# Minibinder variants against Probable N-acetyltransferase 14

An isoleucine in a target loop, surrounded by binder side chains, distinguishes this site on Probable N-acetyltransferase 14 from Chitinophagaceae. All structures and binding effects described here were computed, not observed.

Target sequence: MIFKTIAHLSDAYNEMLELRVRVLLSPIGIPASYIIPEKEARDFLLGAYDNDKLVGCCILTDRGNAQVQLRQMAVDTSVQGTGVGAELIRYAEKVAKENGFRTLFMHARNPVIGFYEKCGYKIVGAEFFEVDLGHHRMEKEIGA

Starting binder, 64 residues: QSVAEIIQRFEDRFLSGEEKRWFRRFVRRVRRRLRREGLGGTPEGEAQLYEAVISFALFFFENY

Predicted starting complex, target first:
Amino acid sequence: MIFKTIAHLSDAYNEMLELRVRVLLSPIGIPASYIIPEKEARDFLLGAYDNDKLVGCCILTDRGNAQVQLRQMAVDTSVQGTGVGAELIRYAEKVAKENGFRTLFMHARNPVIGFYEKCGYKIVGAEFFEVDLGHHRMEKEIGA
Amino acid sequence: QSVAEIIQRFEDRFLSGEEKRWFRRFVRRVRRRLRREGLGGTPEGEAQLYEAVISFALFFFENY
């Protein structure tokens, strides 16, 4: 498995969009047009490749104060449960550290808390609700 | 594809049992608001429900 940073609007970015549509949007009939590429122009775009095929991706968004948020995790169903998500998070931590961030965080829904805990993330603060779904902020210190 | 079909697929594919309960409550609140506005059962009301459900799903996918 090879992990890479993806350039916005590159051919690799188009592959990333296609993966996100196939895994997240198409199964429930949401059109691809709901992803707006311009809103991701300043994000770190990360991909996981198996034999030159993109099979996983996520986004890191700078939130100020040396904090970066992990968003939009998508893993191809063919490789779900194989540890690719955890490996992609370790790559995200490396990229964030190399770019001077001290904290990597996510807003985790209750069913995925255990996954992030296994990756070394800890709940910070009280449960909060976005669109009536319960979330916890989970974070890990990644820099010195 | 109707909003009812999108709701069912989203629940079946992505939501846990507790999350289904919260999502169904969200849908009920949107429908109640639309009825109070005189839009219950109208094409405009169904379009607004569709957009609300899409927005919920897109937000859910932020941390899927």

That isoleucine, target I28, met the binder's first and third helices. Helix 2 lay against target R109 and L133, while the end of helix 3 reached target R71 and Q72. Each variant was made from the current lead, initially this design, and compared with it.

1. Relative to the current lead, R9A+F56I made a far poorer predicted binder. Binder R9 in helix 1 had rested on target I28, and F56 in helix 3 on target V131 and L133. Both side chains shrank, plausibly exposing hydrophobic surface, but the variant could not be placed reliably and neither mutation could be blamed alone.

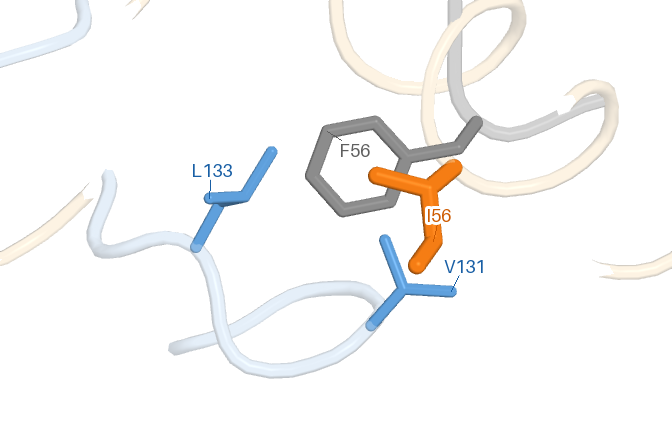
F56I beside target V131 and L133, with the old side chain gray, the new one orange and target residues blue. The close-ups each come from a single predicted structure, whose polar contacts are dashed; some don't hold up in repeat predictions, and the text doesn't count them.

2. R9T was predicted to be detrimental to binding. No dependable bound structure emerged. Threonine is short and branches near the backbone, so it may have lacked arginine's reach over target I28 or suited the helix less well.

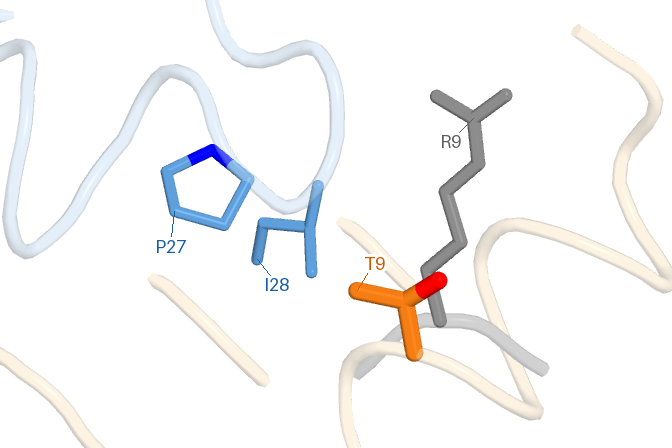
R9T beside target P27 and I28.

3. The computed effect of F61M+E62R was strongly unfavorable. In helix 3, F61 had covered target L24, L25 and I28, while E62 formed a salt bridge with target R71 and hydrogen bonds with Q72. Losing the ring or placing a positive charge near R71 could each have hurt, though the new arrangement was unresolved.

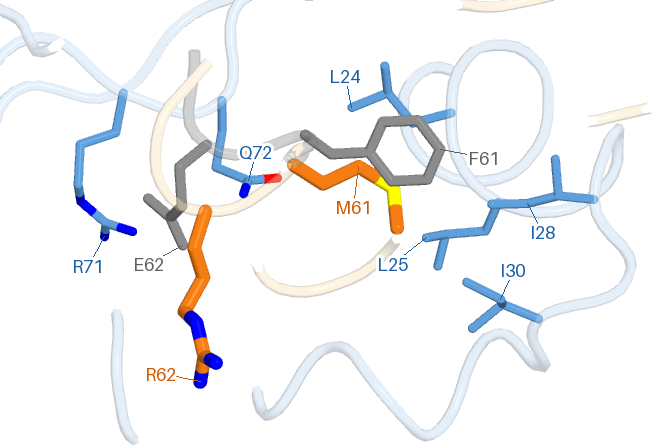
F61M+E62R among target L24, L25, I28, R71 and Q72.

4. Next came I6M+Y64M, which helped predicted binding and became the current lead. In helix 1, M6 grazed target G29 and I30 as well as I28, which isoleucine had only brushed. At the C-terminus, M64 kept tyrosine's contact with target L24. Flexible methionines may have fitted better, but their contributions were not separated.

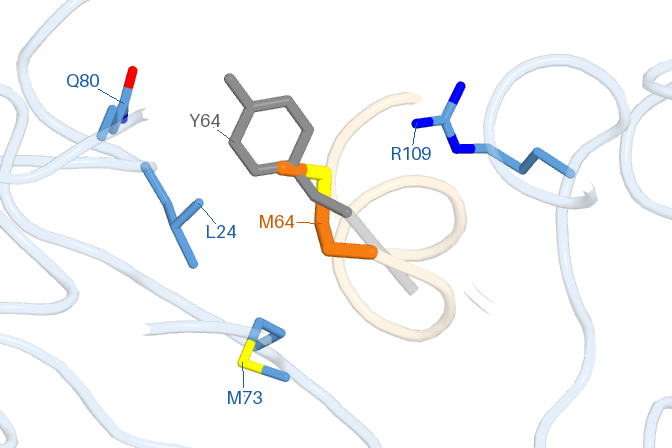
Y64M near target L24, M73, Q80 and R109.

5. The binder was altered by L58V+F60Q, and its modelled grip loosened sharply. Within helix 3, L58 had leaned on target Y34, and F60 on target R109 and L133. Shortening one and making the other polar probably weakened packing, although no trustworthy complex was available to show this.

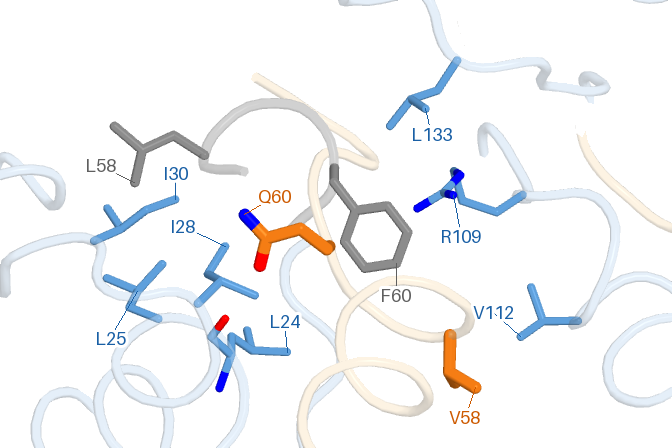
L58V+F60Q with target residues including L24, I28, I30, R109 and L133.

6. Bearing E51F+F59R in helix 3, the binder was expected to bind about as strongly as before. F51 traded a hydrogen bond to target Y34 for a glancing touch, and R59 kept target V131 but left E130. Binder E62 and N63 also lost contacts with target Q72 and H107, respectively. The contacts did not explain why these losses were tolerated, and the pair was not kept.

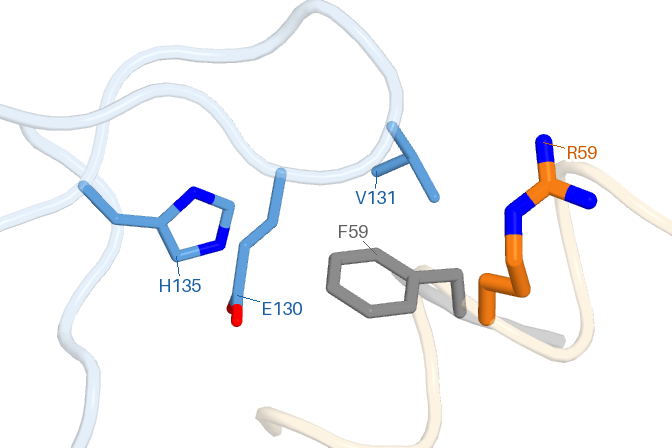
F59R beside target E130, V131 and H135.

7. Compared with the current lead, F60W gave a poorer predicted binder. Tryptophan still lay against target R109 and L133, and binder F59 gained target H135. However, binder N63 lost its hydrogen bond and packing with H135, and binder E19 left L133. The larger ring may have displaced its neighbors.

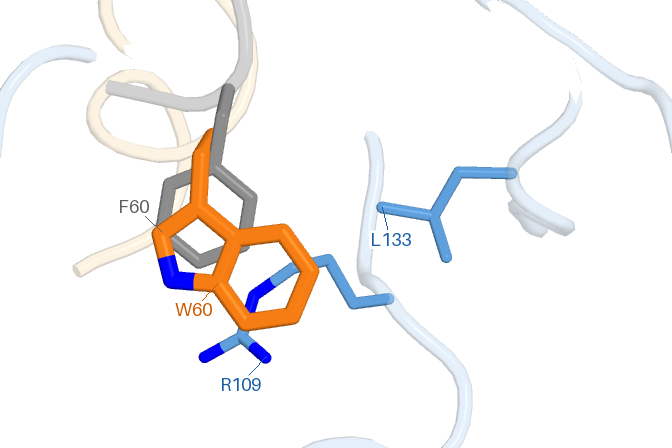
F60W beside target R109 and L133.

8. Applied to this binder, R9V was predicted to be detrimental. Valine still touched target I28, but binder Q1 lost its hydrogen bond to that residue's backbone. As with threonine, a short, branched side chain may have unsettled helix 1, and contact with I28 did not appear sufficient by itself.

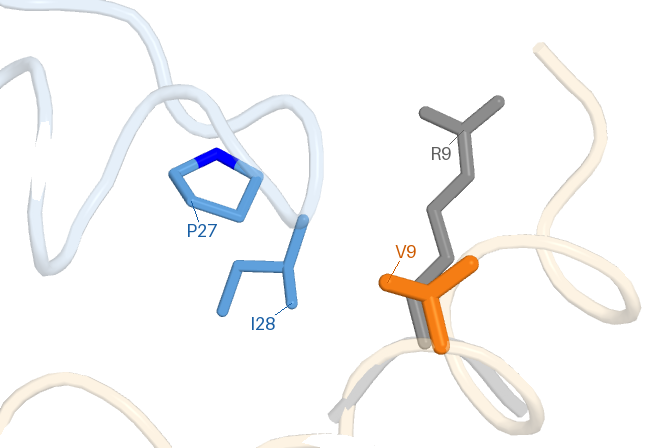
R9V beside target P27 and I28.

9. The computed effect of F59K was favorable, and it joined the current lead. Phenylalanine had contacted target E130 and V131, whereas lysine contacted only V131. Its aliphatic stem could preserve packing while its charge suited the acidic surroundings, but no salt bridge appeared. Arginine here had brought no gain, though E51F clouded that comparison.

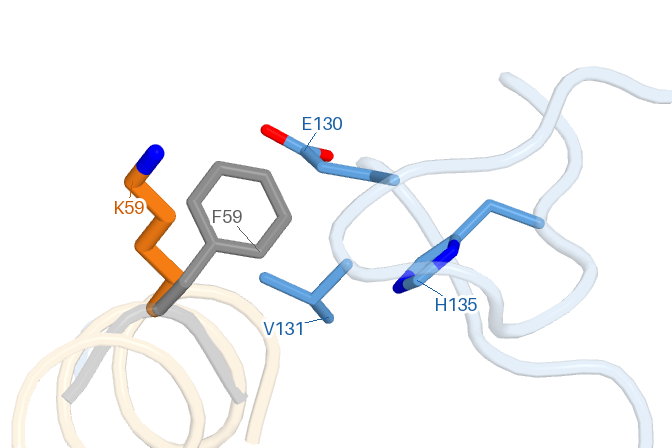
F59K beside target E130, V131 and H135.

10. Then came F10V+E62S, which badly hurt predicted binding. F10 in helix 1 had pressed against target I28, and binder E62 had engaged target R71 and Q72. The shorter replacements may have fallen short of those partners, but their placement was uncertain and their separate costs unknown.

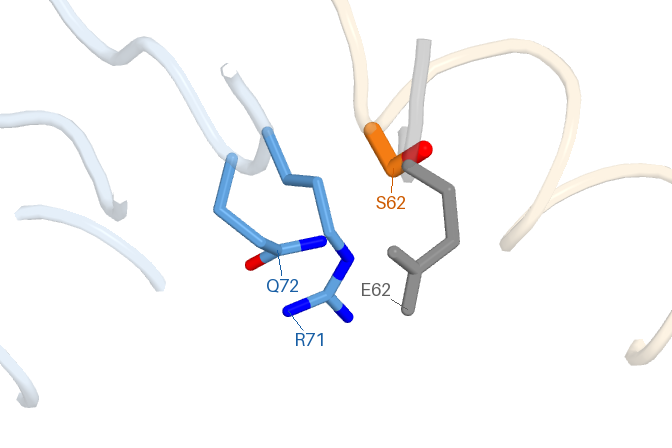
E62S beside target R71 and Q72.

11. With W22P in helix 2, the binder's modelled grip tightened, and the mutation was carried forward. Tryptophan had lain on target F129 and L133; proline sat against D132 and L133, while binder E18 gained target P111. Proline often disrupts helices, but near the start of this one its compact ring may have allowed a closer approach.

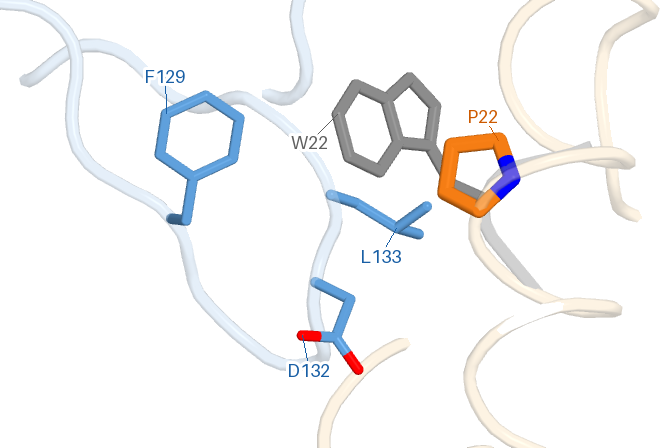
W22P near target F129, D132 and L133.

12. Carrying R13L in helix 1, the binder had essentially unchanged predicted affinity, and the current lead stood. Leucine retained contact with target P27 but lost arginine's hydrogen bond to the backbone of target V23, suggesting that this bond contributed little.

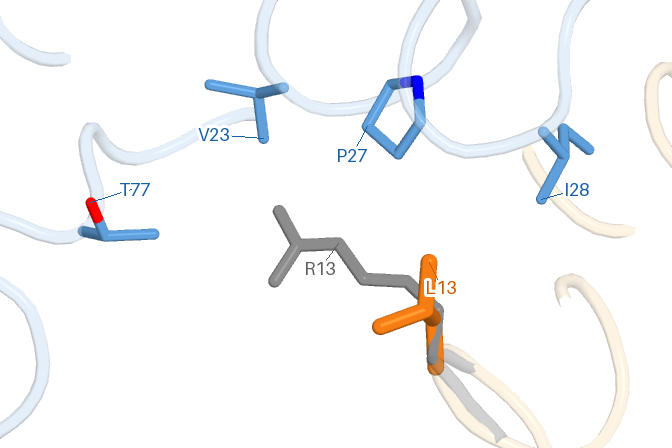
R13L near target V23, P27, I28 and T77.

13. Relative to the current lead, Q1M+Y50R made a better predicted binder, and both were kept. N-terminal M1 packed against target I28 and G29 in place of glutamine's hydrogen bond to the I28 backbone. In helix 3, Y50 had skimmed target G29 and P31, and R50 skimmed only G29. Binder R9 gained a hydrogen bond to the target P27 backbone. Better coverage of this loop was a plausible cause, with credit belonging to the pair.

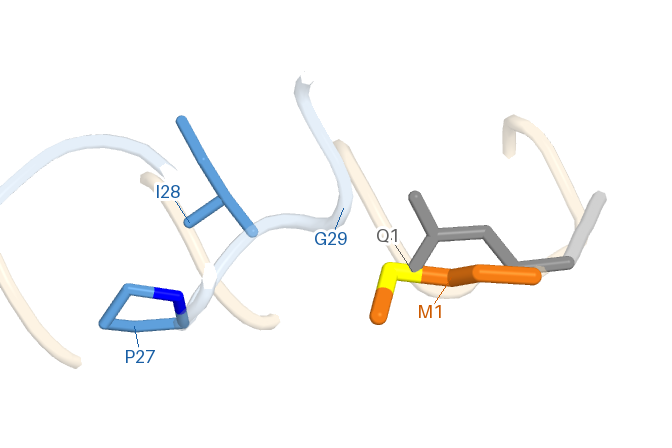
Q1M beside target P27, I28 and G29.

14. F14Y+M64V was predicted to be detrimental to binding. In helix 1, Y14 kept phenylalanine's packing against target L24 and I28 and added hydrogen bonds to the V23 and L24 backbones. Binder residue 64 left target L24 and M73 for L70, M106, A108 and Y116, making backbone bonds with H107 and R109. Meanwhile, binder R9, R13 and E62 lost contacts with target I28, V23 and Q72, respectively. The rearrangement apparently cost more than it returned.

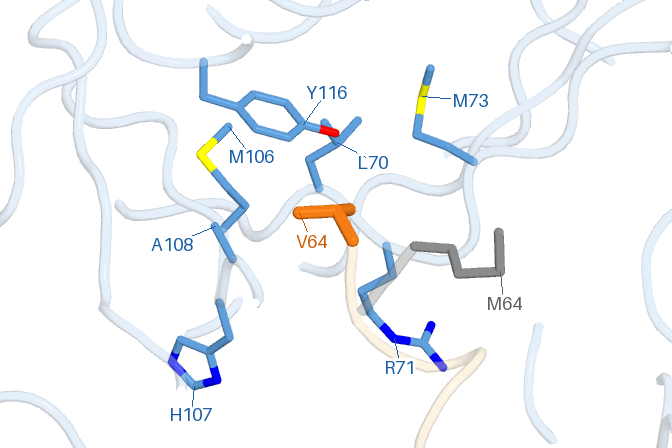
M64V among target L70, M73, M106, H107, A108 and Y116.

15. The computed effect of R13F was negligible, so arginine stayed. Like leucine, phenylalanine rested on target P27 without bonding to V23, and an aromatic ring seemed to offer nothing extra.

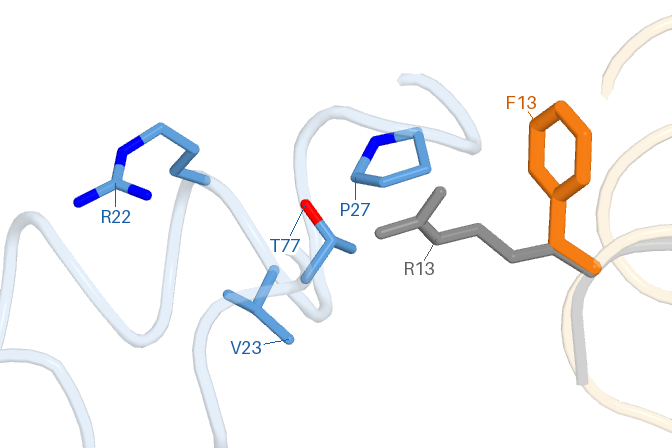
R13F near target R22, V23, P27 and T77.

16. S16W+I54R followed, and it hurt predicted binding. Loop residue W16 touched target P111 as serine had. In helix 3, R54 kept target I30 and Y34 and added a hydrogen bond to Y34, while binder E51 lost its own. Binder M6 and L58 gained target I30, and E19 added packing with target R109, but binder R9 and F14 lost their packing against I28. That shift may have outweighed the gains.

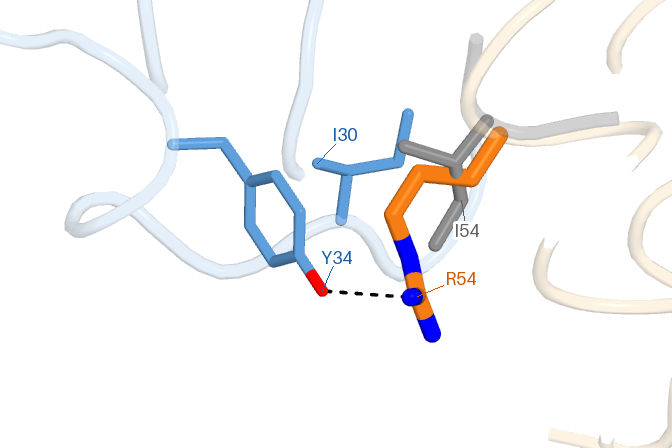
I54R beside target I30 and Y34.

17. The binder was altered by E62Q, and its modelled grip stayed about the same. Glutamine kept the backbone hydrogen bond with target Q72 but lost the other Q72 contacts and the R71 salt bridge. The charge therefore appeared dispensable, although the current lead retained glutamate.

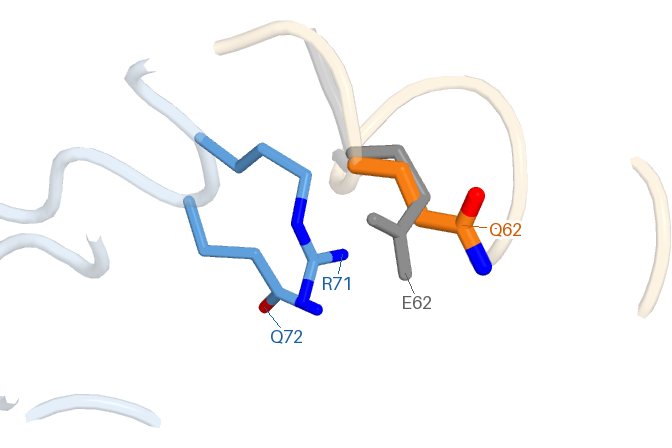
E62Q beside target R71 and Q72.

18. Bearing R13E, the binder was expected to bind with similar strength, and the mutation was not adopted. Glutamate gave up target V23 and P27 and found no lasting partner. Binder F14 picked up P27, perhaps compensating.

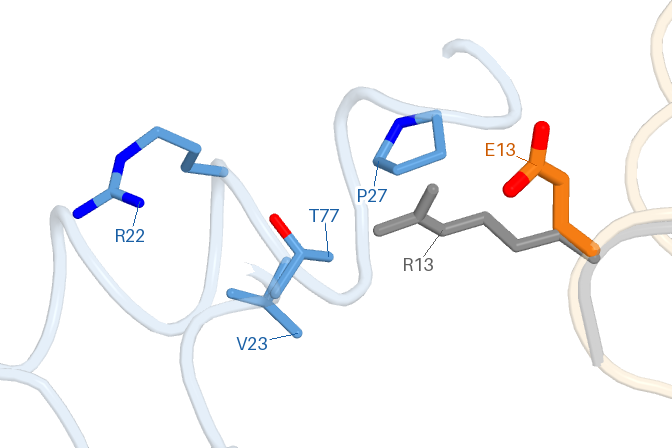
R13E near target R22, V23, P27 and T77.

19. Against the current lead, M64H made a poorer predicted binder. Histidine kept the packing with target L24 and the backbone bond with M73, and added another with Q72. However, binder E62 lost packing against Q72, and N63 its hydrogen bond to target H135. The rigid ring may have pulled the tail out of position.

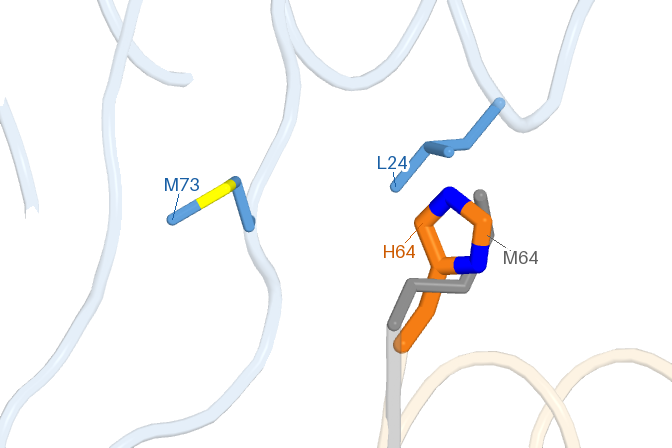
M64H beside target L24 and M73.

The best design overall was variant 13, which carried Q1M+I6M+W22P+Y50R+F59K+Y64M. Its predicted binding was far better than the starting design's, and its interface was modelled with confidence.

Final sequence: MSVAEMIQRFEDRFLSGEEKRPFRRFVRRVRRRLRREGLGGTPEGEAQLREAVISFALKFFENM

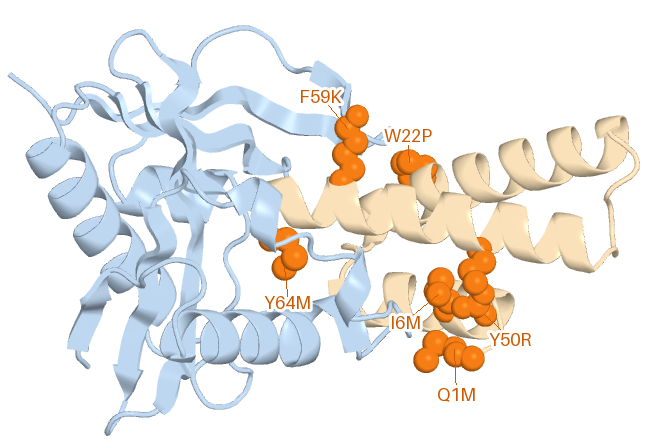
The final complex, with the target pale blue, the binder pale orange and side chains that differ from the start as orange spheres.

The predictions favored hydrophobic cover around target L24 and I28, supplied by binder M1, F10, F14, F61 and M64, with a long arginine at position 9. Along helix 3, binder I54 and L58 covered target Y34, and F56 and F60 covered target L133, though most of these positions were changed only in pairs. Single mutations supported lysine at 59 and proline at 22. Binder position 13 was permissive, and 62 accepted glutamate or glutamine, both keeping the backbone bond to target Q72. The salt bridges from binder E19 and R29 to target R109 and D132 were present at start and finish but untested.

The predictions disfavored short, branched residues at binder position 9, tryptophan at 60, histidine at 64, and the paired mutations that removed a ring at 10, 56, 60 or 61. They also cautioned against adding hydrogen bonds at the expense of neighboring contacts.